# A helical minibinder against a bacterial DUF995 protein

The target was a bacterial DUF995 domain-containing protein, and the sequence used may be a single domain of it.

Target sequence: MRAAVLLALWPALAAAETPMTGAEFQAHVGRNTFSYGYSTGTRSIADYGADQTVLWAFQGDRCVTGRWYADGKEICFANKDGTLSACWHFFLKDNRLRGLATRLGSGGPDGMEIFEISHTDQPLVCAGPDAGV

The starting design was a 69-residue minibinder: QEELTEEEQEEIDNSFAGRMLKHLFRPYIKKYDPGVSEEELMSMSLKELEELVAEVAAARAAEKEEEEQ

Here is the predicted structure of the unmutated complex.
Amino acid sequence: MRAAVLLALWPALAAAETPMTGAEFQAHVGRNTFSYGYSTGTRSIADYGADQTVLWAFQGDRCVTGRWYADGKEICFANKDGTLSACWHFFLKDNRLRGLATRLGSGGPDGMEIFEISHTDQPLVCAGPDAGV
Amino acid sequence: QEELTEEEQEEIDNSFAGRMLKHLFRPYIKKYDPGVSEEELMSMSLKELEELVAEVAAARAAEKEEEEQ
Repeated sequence: MRAAVLLALWPALAAAETPMTGAEFQAHVGRNTFSYGYSTGTRSIADYGADQTVLWAFQGDRCVTGRWYADGKEICFANKDGTLSACWHFFLKDNRLRGLATRLGSGGPDGMEIFEISHTDQPLVCAGPDAGV
Repeated sequence: QEELTEEEQEEIDNSFAGRMLKHLFRPYIKKYDPGVSEEELMSMSLKELEELVAEVAAARAAEKEEEEQ
């Protein structure tokens, strides 16, 4: 009975409902550039660098630099000075990132999602206001 | 490729959180507070932005309560 309970818990937890750890997130993003969509229809591109840095461009805006870190089961993004922007629970679904917002500033709407559209090993090119489109 | 001044680089490094929030909430702001122009939004301080986000989130929550009735 105890082994069967552990086996049932293992497959369910591994397959669908356990948020990625910081180590798993780092391994997945590597030093690559990710194109993201959001449940609101917004798009962005994130270029993950060394030391958990990230160069990020939202559609129609300039590139900005931040950092990410793991805080328990959350992956958080912040200014270099630590001012928090957003935290997510990330999951892999069909070998693509999907995230559910857990913190969005002081009053963001519940249930905002981020999802991976594609990724590449090419750097984000910060040319003009349309870098994220 | 133009190099940024030290002050410009610090601003970019310290503007990440505000710009992320602005872009994540831009569609909600357009829906619930359409009087806010793009120029106004992009010039807001983080404090002003957090106040706007809280107002928009409240409007969205009120709309969801009406839909459940």

The target's site was a surface of strands bearing Tyr38, Trp56, Phe58, Val64 and Ser85, bordered by loops around Thr40, Asp61, Asn79 and Pro109. The binder lay against it mainly through its second helix. All structures and binding outcomes here were computed, and none was measured.

## The first helix and the start of the second

Round 1 put tryptophan in place of the binder's Ile12, which did not appreciably alter predicted binding. Isoleucine had rested against the target's Arg62 and Val64, whereas tryptophan reached only Arg62. The larger ring apparently added little, and Ile12 stayed.

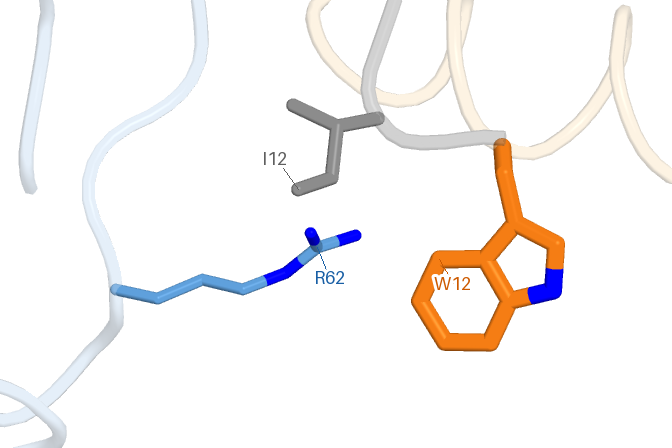
Tryptophan in place of Ile12 near the target's Arg62, with the old binder laid onto the new pose; in close-ups the old side chain is gray, the new one orange and target residues blue. Only one of the repeated predictions is pictured each time, with dashes for its possible hydrogen bonds; only those that persist from model to model count as bonds in the text.

Round 2 tried isoleucine in place of Met20, and this boosted predicted binding. Both side chains lay against the target's Trp56, Phe58 and Ser85, so the stiffer, branched isoleucine may simply have fitted this aromatic patch better. The binder's Ala17 also gained the target's Thr83, and Leu21 gained Ser85, while Ile12 lost Arg62. This variant became the working design.

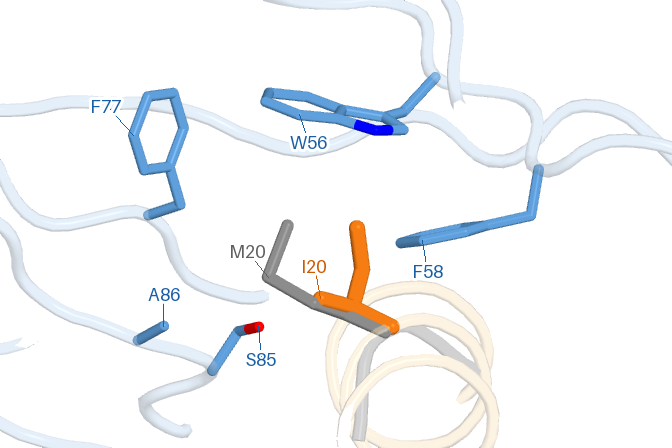
Isoleucine in place of Met20, with the target's Trp56, Phe58 and Ser85.

In round 3, methionine in place of Ala17 yielded a looser binder in the model. It kept the backbone hydrogen bond to the target's Asn79 and traded Thr83 for Ala78, Leu84 and Ala86. However, the binder's Phe16 lost the target's Val54, and Leu21 lost Ser85, so the added bulk may have unsettled its neighbours in this setting. Ala17 was retained.

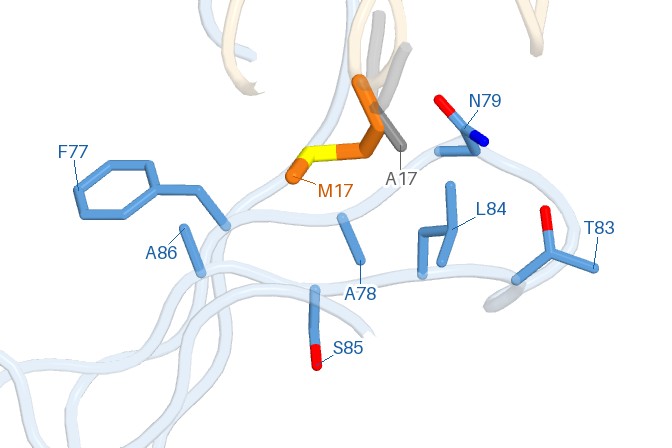
Methionine in place of Ala17, with the target's Ala78, Asn79, Leu84, Ser85 and Ala86.

## The second helix and the loops around Pro109

The round 4 variant, with isoleucine in place of both Leu21 and Tyr28, was predicted to be a weaker binder than the working design. Ile21 kept the target's Ser85 but lost Leu104 and Gly105. Tyr28 had covered the target's Thr40, Pro109 and Met112, while Ile28 only grazed Asp110 and Met112. Either loss of reach could have mattered, and neither substitution was kept.

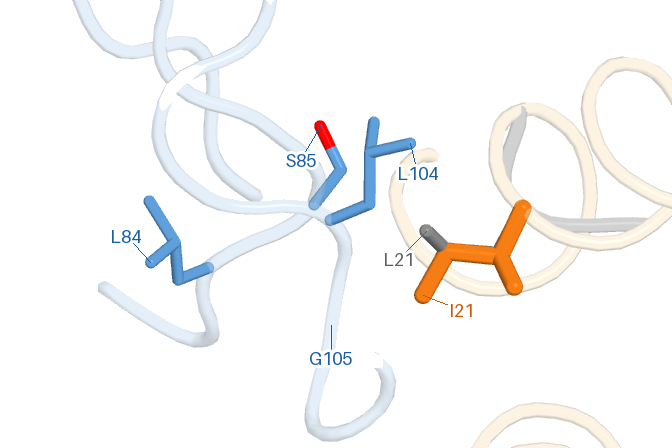
Isoleucine in place of Leu21, with the target's Ser85, Leu104 and Gly105.

After round 5 put phenylalanine in place of Leu21 and asparagine in place of Arg60, predicted binding deteriorated sharply. The complex could not be modelled with confidence. Leu21 had nestled against the target's Ser85, Leu104 and Gly105, and Arg60 had met Pro109 and formed a salt bridge and a hydrogen bond with Asp110. Crowding or the lost charge pair might have been responsible, and both substitutions were dropped.

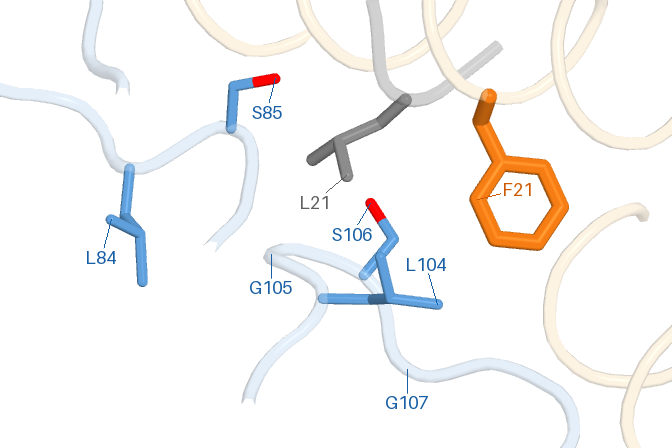
Phenylalanine in place of Leu21, with the target's Ser85, Leu104 and Gly105.

Round 6 combined glutamine in place of Leu24 with methionine in place of Phe25, which probably impaired recognition severely, according to the model. No reliable arrangement emerged. Leu24 had sat against the target's Tyr38, Phe58 and Met112, and Phe25 against Leu104, Gly108 and Pro109. Burying a polar amide and removing a flat ring were both plausible costs, and the pair was discarded.

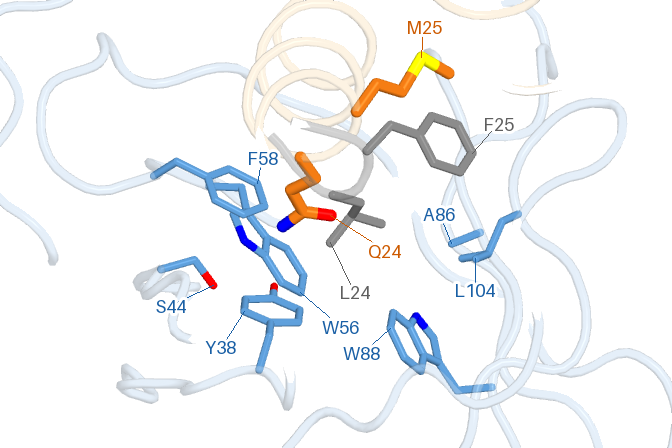
Glutamine in place of Leu24 and methionine in place of Phe25, laid onto the earlier design's pose, with the target's Tyr38, Phe58 and Leu104.

## Around Trp56, Phe58 and Asp61

Swapped into the working design in round 7, leucine in place of both Asn14 and Ile20 impaired predicted binding. Asn14 had only brushed the target's Asn79 and Asp81, and Leu14 made a backbone hydrogen bond to Asn79. Leu20 kept the target's Phe58 but lost Trp56 and Ser85, while the binder's Phe16, Ala17 and Phe25 also shed contacts. Side-chain shape at position 20 may have mattered, though it was not isolated here. Neither substitution was kept.

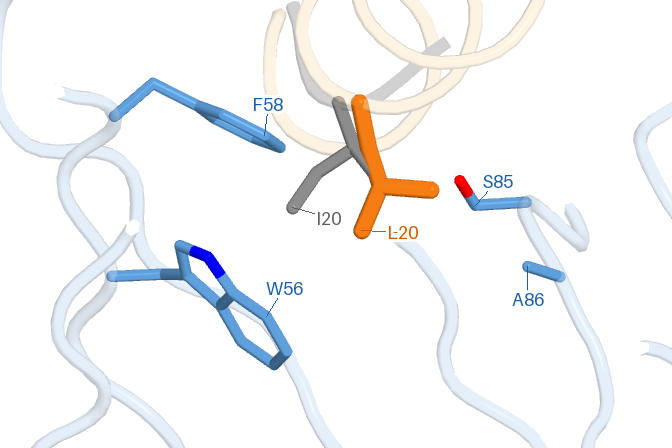
Leucine in place of Ile20, with the target's Trp56, Phe58 and Ser85.

In round 8, tyrosine in place of Arg19 and glutamine in place of Ala57 together boosted predicted binding. Arg19 had formed a salt bridge with the target's Asp61 but sat near the like-charged Arg62. Tyr19 lay against Phe58, Asp61, Arg62 and Val64 and hydrogen-bonded to the backbone of Phe58 and Arg62.

On the binder's fourth helix, Ala57 had made no lasting contact, whereas Gln57 touched the target's Asp110 and hydrogen-bonded to the Gly108 backbone. The binder's Glu50 gained a bond to the target's Ser106 backbone, although Phe25 and Tyr28 lost Pro109. The credit could not be divided, and both substitutions entered the working design.

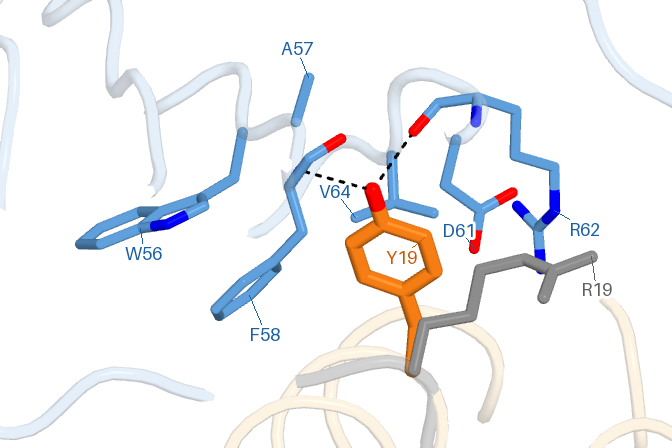
Tyrosine in place of Arg19, with the target's Phe58, Asp61, Arg62 and Val64.

Round 9 put asparagine in place of His23 and yielded a binder predicted to be about equivalent to the working design. Asparagine still touched the target's Phe58 but gave up histidine's packing and hydrogen bond with Asp61, suggesting that this bond contributed little. His23 stayed.

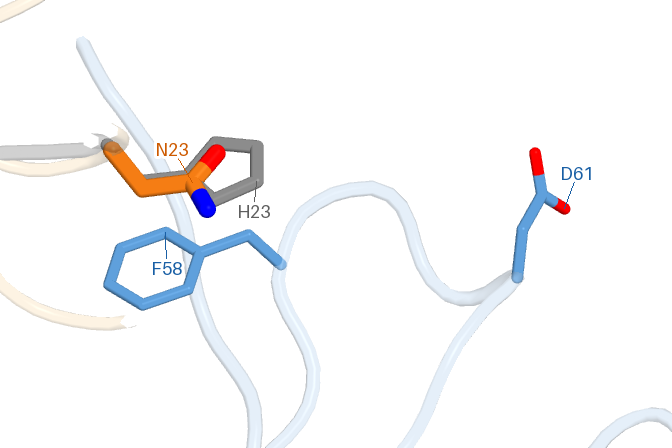
Asparagine in place of His23, with the target's Phe58 and Asp61.

## The flanking loops and the central strands

The round 10 variant, with alanine in place of Ser15 and isoleucine in place of Gln57, was a far weaker binder in the model. Ser15 had lightly touched the target's Arg62, Val64 and Asn79, and alanine made no persistent contact. Ile57 merely skimmed the target's Pro109, with no polar group to replace glutamine's bond to the Gly108 backbone. Either lost polar side chain could have contributed, and both were retained.

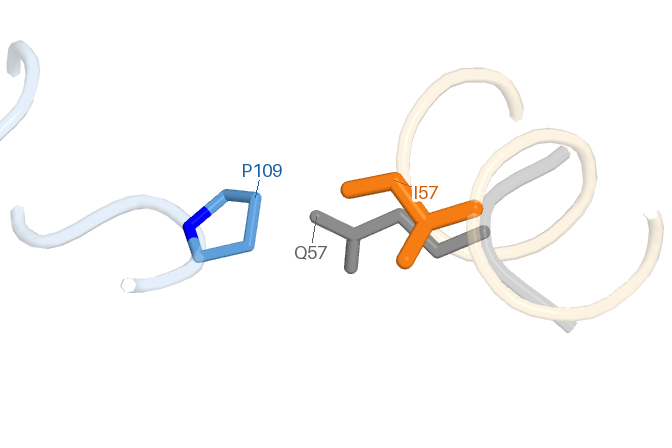
Isoleucine in place of Gln57 near the target's Pro109, with the old binder laid onto the new pose.

With glutamine in place of Phe16 and phenylalanine in place of His23 in round 11, predicted binding deteriorated steeply. The model could not place the binder convincingly. Phe16 had filled a broad pocket that included the target's Val54, Trp56, Val64, Gly66 and Phe77. Losing that ring seemed the likelier cause, although Phe23 might also have fitted poorly beside the target's Asp61. Neither was adopted.

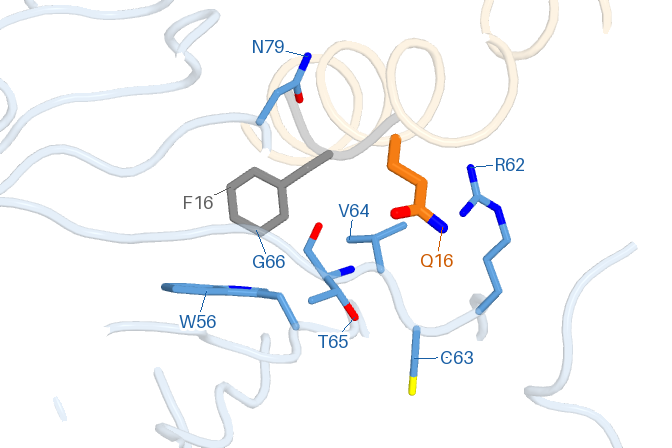
Glutamine in place of Phe16, laid onto the earlier design's pose, with the target's Trp56, Val64, Gly66 and Asn79.

Round 12 paired phenylalanine in place of Leu24 with aspartate in place of Leu46, which the model suggested would greatly impair recognition. Again the binder's placement was uncertain. A ring may have been too large for leucine's space among the target's Tyr38, Phe58 and Met112. Leu46 had hardly reached the target's Thr83, but a charge there might have disturbed the binder's own fold. Both leucines stayed.

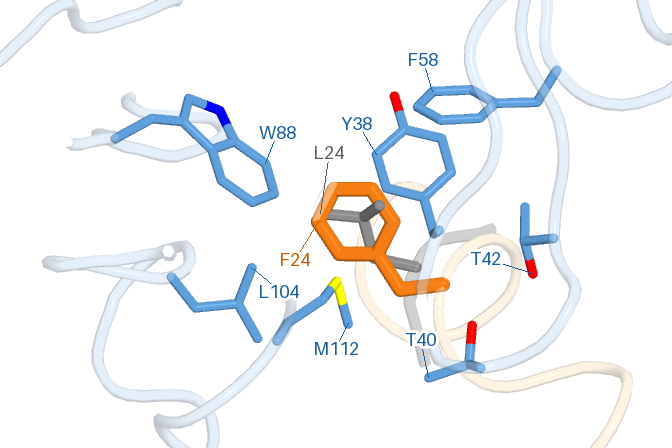
Phenylalanine in place of Leu24, with the target's Tyr38, Phe58 and Met112.

In round 13, phenylalanine in place of Tyr19 strongly impaired predicted binding. The ring still met the target's Phe58 and Val64, but its backbone hydrogen bonds and its packing against Asp61 and Arg62 were gone. The binder's Phe16 and Ala17 lost their bonds to the target's Asn79, while His23 and Leu24 gained bonds to Thr42 and Thr40. Only a hydroxyl had been removed, so that group probably helped hold the helix in position. Tyr19 was retained.

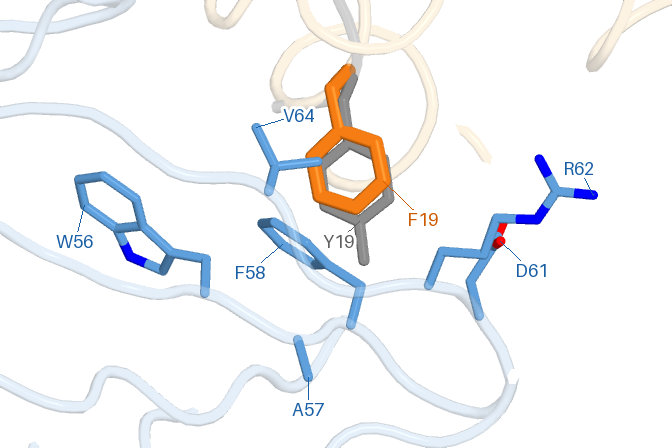
Phenylalanine in place of Tyr19, with the target's Phe58, Asp61, Arg62 and Val64.

## Both ends of the second helix

Round 14 combined methionine in place of Ala17 with alanine in place of Pro27, and predicted binding improved. Met17 kept the bond to the target's Asn79 and spread across Phe77, Ala78, Leu84, Ser85 and Ala86. Ala27 touched the target's Thr42, where proline had touched Thr40. The binder's Phe25 regained the target's Gly108 and Pro109, though Phe16 and Ile20 lost Ser85.

Methionine alone had fared worse in round 3, so its effect may have depended on context. Removing proline could have relaxed the helix, but Tyr19 and Gln57 had also arrived since then. Both substitutions joined the working design.

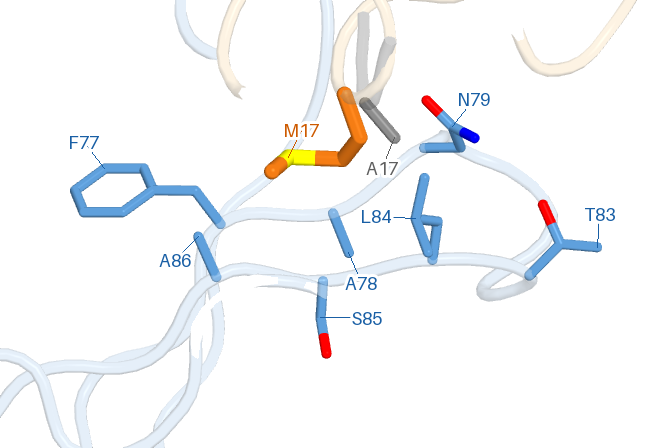
Methionine in place of Ala17, with the target's Phe77, Ala78, Asn79, Leu84, Ser85 and Ala86.

In round 15, valine in place of Ala27 and leucine in place of Lys31 yielded a much looser binder in the model. Val27 added the target's Tyr38 and Met112 to Thr42. Leu31 lay against Ser39 and Thr40 but lacked lysine's hydrogen bond to the Ser39 backbone. Despite other new contacts nearby, the binder's Phe25 lost the target's Gly108 and Pro109, hinting that the helix had shifted. Neither substitution was kept.

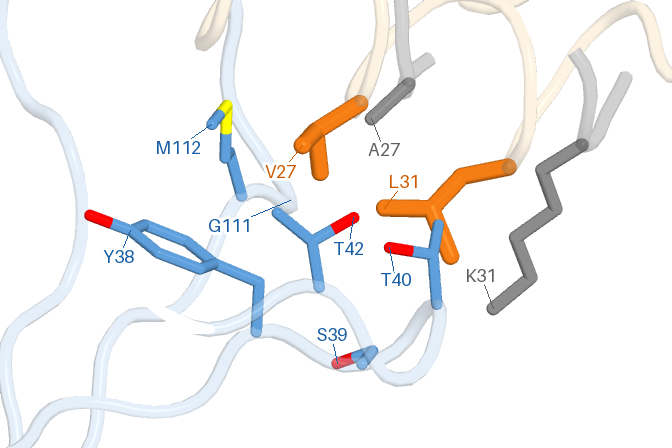
Valine in place of Ala27 and leucine in place of Lys31, with the target's Tyr38, Ser39, Thr40, Thr42 and Met112.

The round 16 variant, with tryptophan in place of Tyr19 and glutamate in place of Ala27, was predicted to be a far weaker binder. Trp19 touched only the target's Asp61 and Val64, without tyrosine's backbone bonds, and the binder's His23 no longer rested against Asp61. Glu27 still met the target's Thr42. The result echoed round 13, though the new charge could have contributed, and both substitutions were dropped.

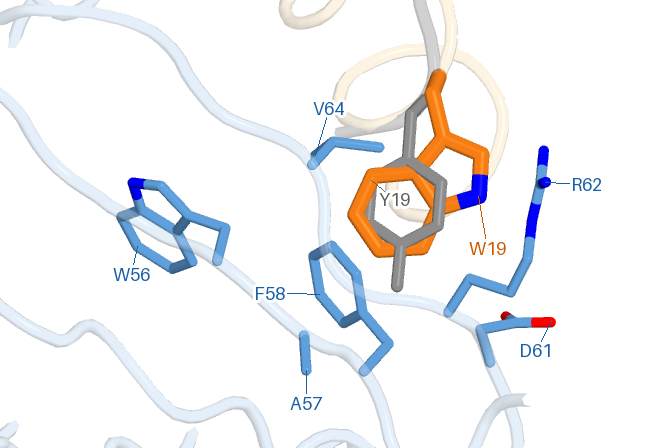
Tryptophan in place of Tyr19, with the target's Phe58, Asp61, Arg62 and Val64.

## The aromatic patch and the Pro109 loop

After round 17 put serine in place of Ile20 and leucine in place of Gln57, predicted binding deteriorated greatly. Ser20 hydrogen-bonded to the target's Ser85 but no longer covered Trp56 and Phe58. Leu57 kept the target's Pro109 but lost the backbone bond that glutamine by then made to Asp110. Either loss could explain the result, and neither substitution was adopted.

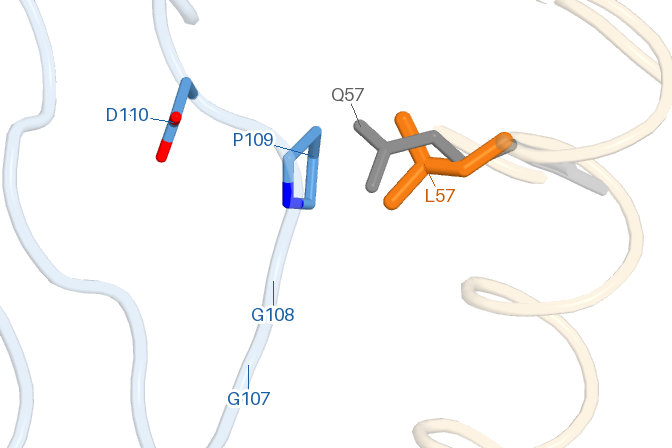
Leucine in place of Gln57, with the target's Pro109 and Asp110.

Round 18 tried valine in place of Leu21 and phenylalanine in place of Tyr28, which probably weakened recognition severely, according to the model. Leu21 had reached the target's Leu84 and Leu104, whereas the shorter valine held no stable contact. Phe28 kept the target's Pro109 but lost Thr40. The two effects could not be separated, and the pair was discarded.

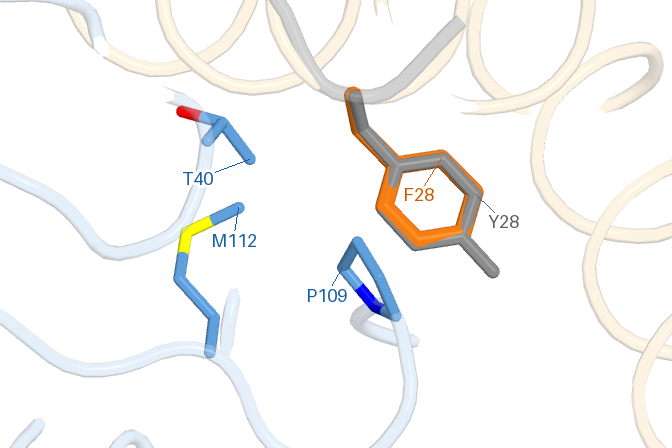
Phenylalanine in place of Tyr28, with the target's Thr40 and Pro109.

## What the target wanted from a binder

The best design came from round 14 and differed from the start by Met17, Tyr19, Ile20, Ala27 and Gln57. Its interface was modelled with confidence, and its predicted binding was far better than that of the start.

Final sequence: QEELTEEEQEEIDNSFMGYILKHLFRAYIKKYDPGVSEEELMSMSLKELEELVAEVQAARAAEKEEEEQ

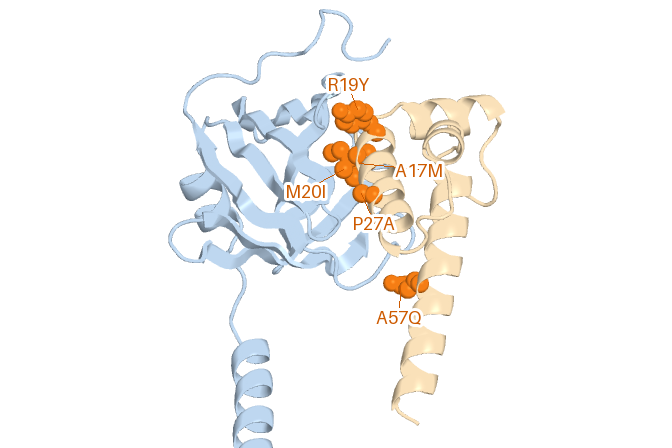
The whole final complex, with the target pale blue, the binder pale orange and side chains that differ from the start as orange spheres.

The predictions favored a closely fitted hydrophobic face on the binder's second helix. Phe16 filled the pocket by the target's Trp56 and Val64, and isoleucine suited position 20 against Trp56 and Phe58 better than methionine did. Leu21, Leu24, Phe25 and Tyr28 extended that face toward the target's Leu104, Tyr38 and Pro109. Met17 was favored only in the later design, alongside the small Ala27.

At the edges, the predictions favored polar groups that reached the target's backbone. The clearest was the hydroxyl of the binder's Tyr19. Gln57 and Lys31 appeared to serve similarly, though neither was tested alone. Positions 12 and 23 each tolerated a single substitution.

Above all, the predictions argued against removing the Tyr19 hydroxyl. On the less certain evidence of paired substitutions, they also disfavored polar residues at binder positions 16, 20 and 24, reshaping Leu21, Leu24 or Tyr28, enlarging Ala27, and purely hydrophobic side chains at 31 and 57.